Biochemist: The starting design is a nanobody against the bacterial transcriptional regulator MntR.

Target: MTIRESAEMYLETILVLSEKGAVRAIDIARAMNFSRPSVSVTVHNLEREHYLSISEDSTIKLEPKGLEIAERIYERHKVLSQLLESIGVSKETAAEDACKIEHDISEETFNCIKKAIKKSGLTAKAAPKASAKAKTTSTKKSK

Nanobody: DVQLQASGGGSVQAGGSLRLSCVASQNLPPNSIVGWYRQVPGSQRERVALILGAQIYYAGSVEGRFTISRDNAKNSIYLQMNNLKPEDSAVYYCRAFGNLFYWGQGTQVTVSS

How does it sit?

Structural biologist: On a mostly helical surface. The structures are computed, as is every verdict on whether binding rises, falls or holds; nothing is measured. Numbering runs sequentially along each chain, without an antibody scheme.

In CDR1, N31 and I33 lie against target E19, with I33 also reaching L15. CDR2 covers target K61, L62, P64 and L67, while framework Y37 and R47 engage target E71. CDR3 rests on the target through F97, G98 and F101. This design is the first template, and any variant that beats the template replaces it.

Biochemist: What do P29K and I56T do in round one?

Structural biologist: Computed binding goes down. Neither P29 in CDR1 nor I56 in CDR2 steadily touches the target, and the variant has no reliable pose, so contacts offer no explanation.

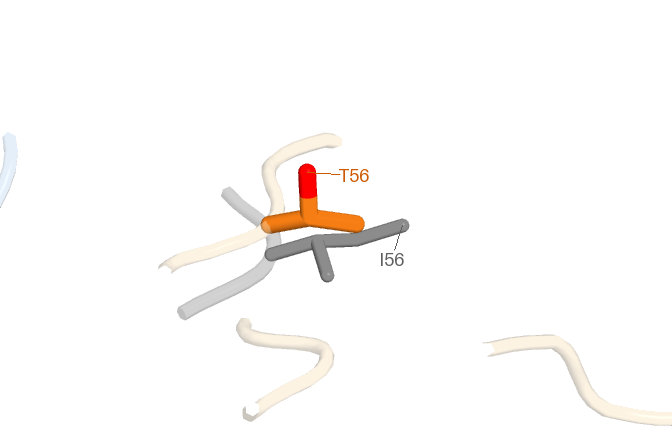
I56T, with no target residue close enough to draw; close-ups show old side chains in gray, new ones in orange and target residues in blue. Throughout, dashed lines are the polar contacts of just the one model drawn; only those that persist from model to model count as bonds in the text.

Biochemist: And F97G, in CDR3?

Structural biologist: It is predicted to be deleterious. F97 packs against target L15, E71 and Y74. No dependable pose emerges with glycine, which presumably leaves that surface uncovered and loosens the loop.

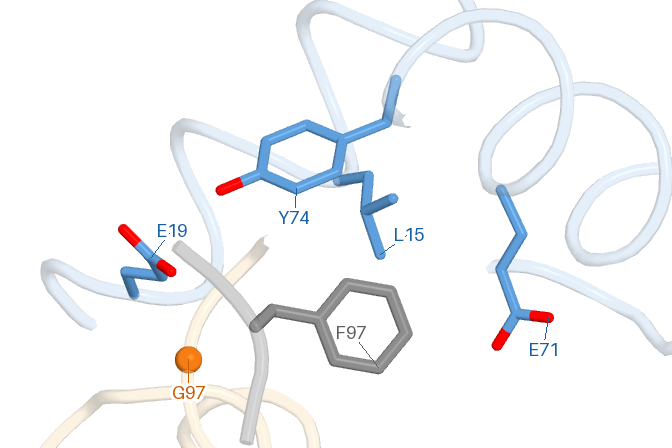
F97G laid onto the template's pose, with target L15, E19, E71 and Y74.

Biochemist: What about Q55N, in CDR2?

Structural biologist: Predicted affinity falls. Q55 rests on target K61 and hydrogen-bonds to the backbone of L62. The variant's placement is uncertain, but asparagine is one methylene shorter and may not reach that backbone in this template.

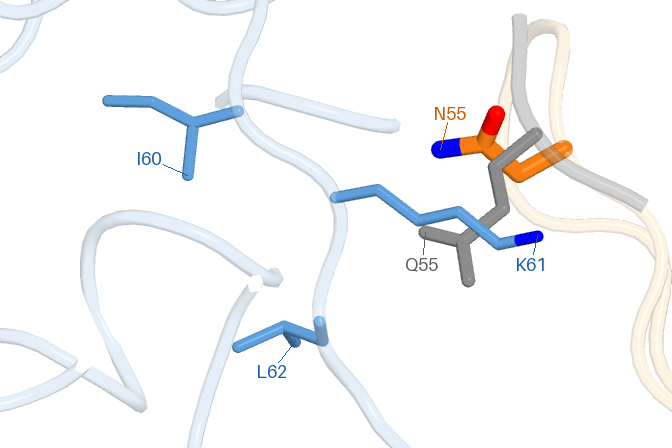
Q55N beside target I60, K61 and L62.

Biochemist: Round four pairs P29K with L100Q.

Structural biologist: The pair lowers computed binding. Like P29, L100 in CDR3 has no steady target contact here. With no trustworthy pose, the cause is unclear.

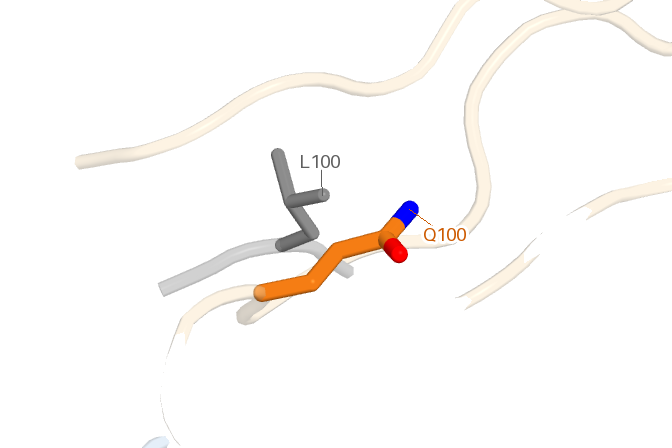
L100Q, with no target residue near enough to draw.

Biochemist: How do Q55N and I56T fare together?

Structural biologist: Computed binding drops, and the pose is unresolved. The bond from Q55 to the target's L62 backbone may again be at stake, though I56T could contribute.

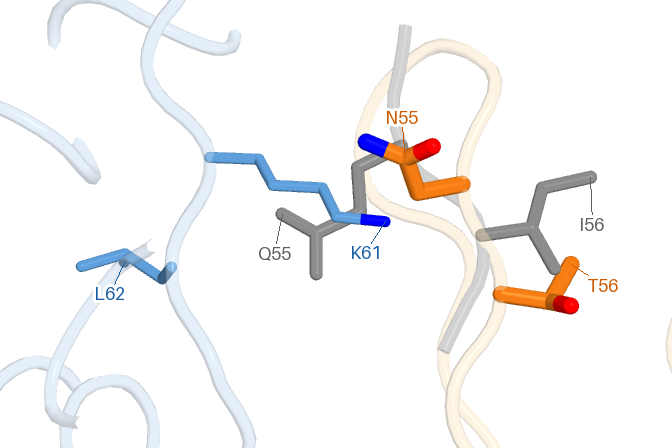
Q55N and I56T near target K61 and L62.

Biochemist: And L50F with L52Y?

Structural biologist: That is predicted to be deleterious. In CDR2, L50 packs on target L67 and L52 on target L62. Aromatic rings may crowd these leucine-to-leucine fits, but the variant has no convincing pose and neither substitution is isolated.

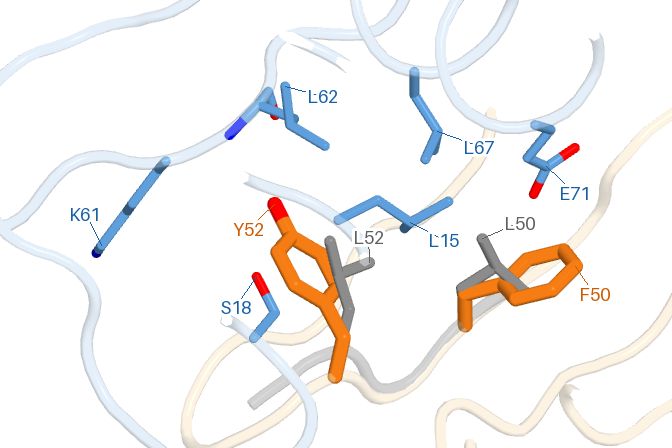
L50F and L52Y laid onto the template's pose, with target L15, S18, K61, L62, L67 and E71.

Biochemist: Round seven combines I33P and Q55N.

Structural biologist: Predicted affinity declines, with no settled pose. Proline could disturb the packing of I33 on target L15 and E19, and it removes a backbone NH. But Q55N alone is already unfavorable here, so proline's share is unknown.

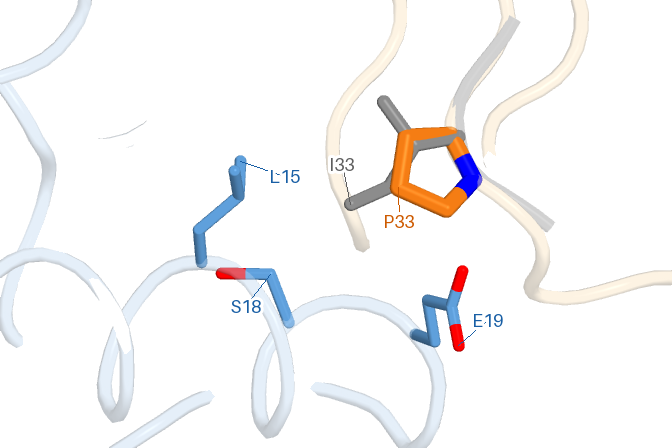
I33P laid onto the template's pose, with target L15, S18 and E19.

Biochemist: What does I56T do by itself?

Structural biologist: It lowers computed binding. I56 has no steady target contact and the variant cannot be placed reliably. Perhaps the hydrophobic side chain supports CDR2 from within.

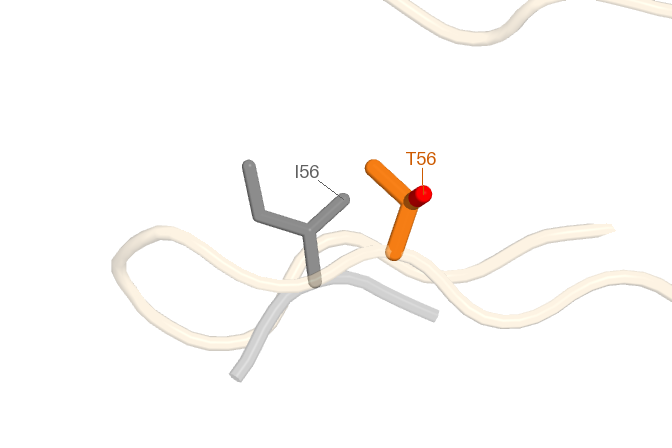
I56T, with no target residue within drawing range.

Biochemist: And P29K alone?

Structural biologist: Computed binding goes down, again without a reliable pose. P29 has no lasting contact to lose, but its ring may restrain CDR1. The starting design remains the template.

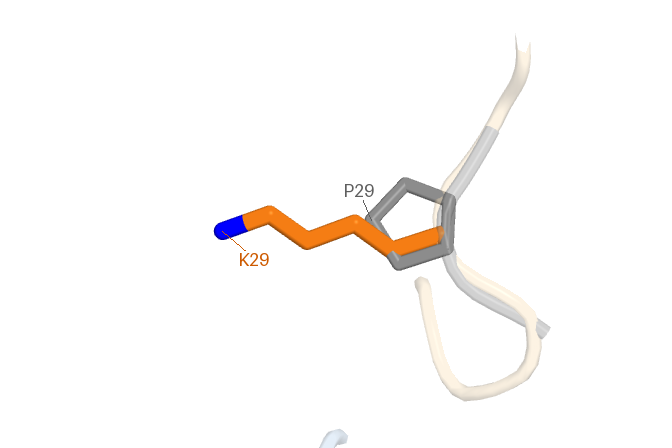
P29K laid onto the template's pose, with no target residue close enough to draw.

Biochemist: Round ten brings F97P and G98E.

Structural biologist: Predicted affinity rises, and this becomes the template. Where F97 covers target L15, E71 and Y74, P97 packs on Y74 and K78. The backbone hydrogen bond from G98 to target Y74 disappears, and E98 finds no steady partner. Elsewhere, F101 gains packing on target K118, and Q55 loses its bond to the L62 backbone. Adding proline and removing glycine may stiffen CDR3 into a useful shape, though neither can be credited alone.

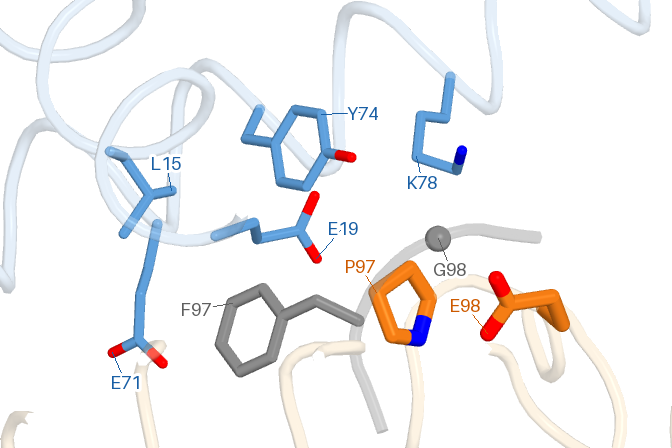
F97P and G98E with target L15, E19, E71, Y74 and K78.

Biochemist: What happens with S32N and Y57N?

Structural biologist: Computed binding goes down sharply, and no credible pose remains. S32 in CDR1 only grazes target E19. Y57 in CDR2 now packs on target L62 and L67 and hydrogen-bonds to the L62 backbone. Asparagine would probably miss both jobs, although S32N may share the blame.

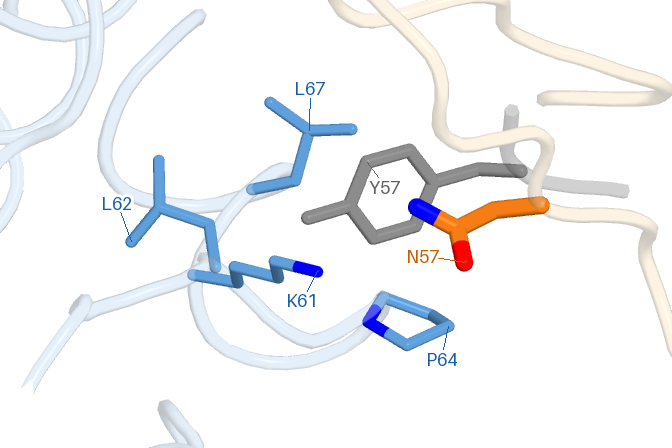
Y57N with target K61, L62, P64 and L67.

Biochemist: And G53Y with L100K?

Structural biologist: They are predicted to be strongly deleterious. G53 in CDR2 brushes target S18, and L100 now packs on target K78. The variant's pose is undetermined; tyrosine may be too bulky, lysine may repel K78, or both.

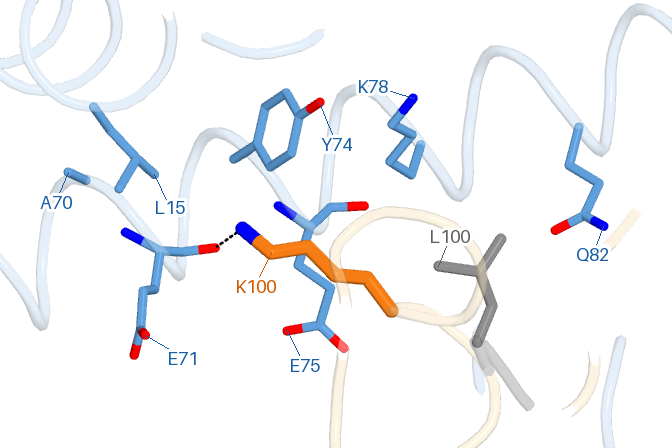
L100K with target L15, A70, E71, Y74, E75, K78 and Q82.

Biochemist: Round thirteen tries Q55N on the current template.

Structural biologist: Here it is predicted to be beneficial, and it is carried forward. Both glutamine and asparagine pack on target K61, so contacts don't explain the gain. They do suggest why the earlier penalty is gone: Q55 has already lost its bond to the target's L62 backbone, so shortening it no longer risks that bond.

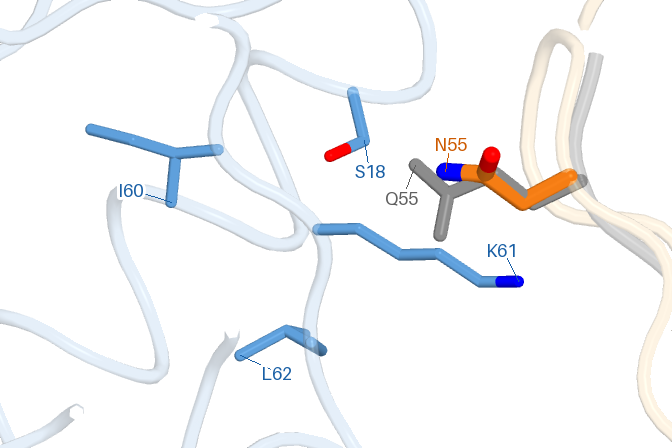
Q55N with target S18, I60, K61 and L62.

Biochemist: What about G53S?

Structural biologist: Predicted affinity falls steeply, with no dependable pose. G53 just skims target S18 and E19. Since even serine is costly, I infer that there is little room, or that the loop needs a backbone conformation that favors glycine. Either would fit the tyrosine variant too.

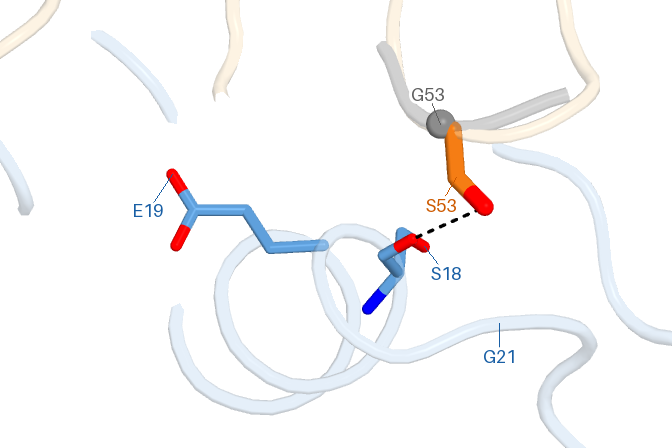
G53S with target S18, E19 and G21.

Biochemist: And P97M together with L100Q?

Structural biologist: Computed binding goes up greatly, giving a new template. M97 keeps proline's packing on target Y74 and K78 and adds E75. Q100 trades leucine's contacts with target K78 and V79 for E75. Around them, R95 gains a salt bridge to target E71, N99 hydrogen-bonds to Q82, and F101 packs on E71. Meanwhile, I33 loses its packing and backbone hydrogen bond to target E19, and Y37 its bond to E71.

Flexible methionine and polar glutamine plausibly let CDR3 settle along this charged helical face, but their contributions cannot be separated. The earlier loss with L100Q involves another template and P29K, which is unfavorable by itself.

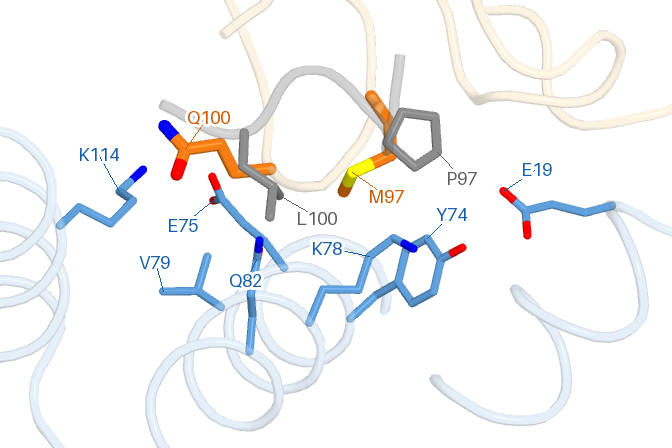
P97M and L100Q with target E19, Y74, E75, K78, V79, Q82 and K114.

Biochemist: What does F101K do?

Structural biologist: It is predicted to be severely deleterious. F101 packs on target E71 and E75, and its backbone hydrogen-bonds to E75. Lysine might seem a match for glutamates, yet the variant has no reliable pose. The ring's broad packing surface probably matters more than added charge.

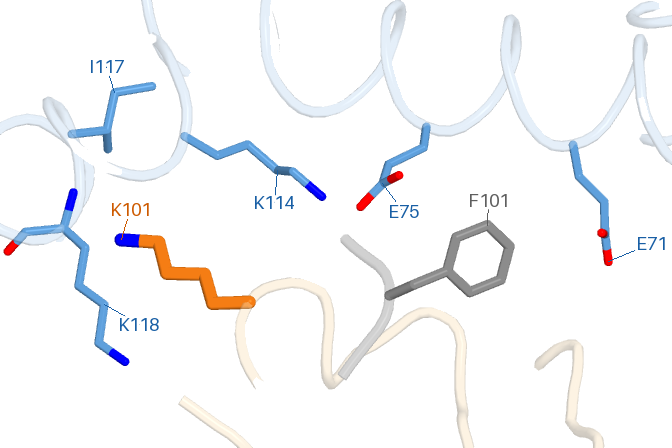
F101K laid onto the template's pose, with target E71, E75, K114, I117 and K118.

Biochemist: Which design comes out best overall?

Structural biologist: The one from round fifteen, carrying Q55N, F97M, G98E and L100Q. Its predicted binding is far above the start's, and its interface is modelled with confidence.

Final design: DVQLQASGGGSVQAGGSLRLSCVASQNLPPNSIVGWYRQVPGSQRERVALILGANIYYAGSVEGRFTISRDNAKNSIYLQMNNLKPEDSAVYYCRAMENQFYWGQGTQVTVSS

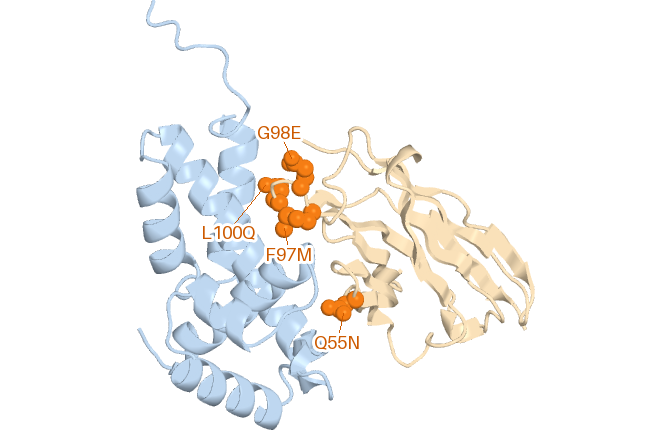
The final complex, with the target pale blue, the binder pale orange and side chains that differ from the start as orange spheres.

Biochemist: So what does this target want from a binder?

Structural biologist: The predictions favor hydrophobic cover for the target's leucines: I33 and L52 on L15, and L50 and Y57 on L67. Y57 also binds the L62 backbone, while a short amide at binder position 55 rests on K61. Target E71 takes salt bridges from R47 and R95, and N31 hydrogen-bonds to the backbone of target E19.

In CDR3, they favor flexible, nonpolar M97 against target Y74, E75 and K78, amides at 99 and 100 facing Q82 and E75, and aromatic F101 over E71 and E75. Some of these preferences rest only on contacts or paired substitutions.

In the templates where they are tried, the predictions disfavor a side chain at binder position 53, glycine at 97, lysine at 101, and the noncontacting substitutions P29K and I56T. Less certainly, they disfavor enlarging L50 and L52 or shrinking Y57. And as Q55N shows, a substitution rejected on one template can be favored once CDR3 changes.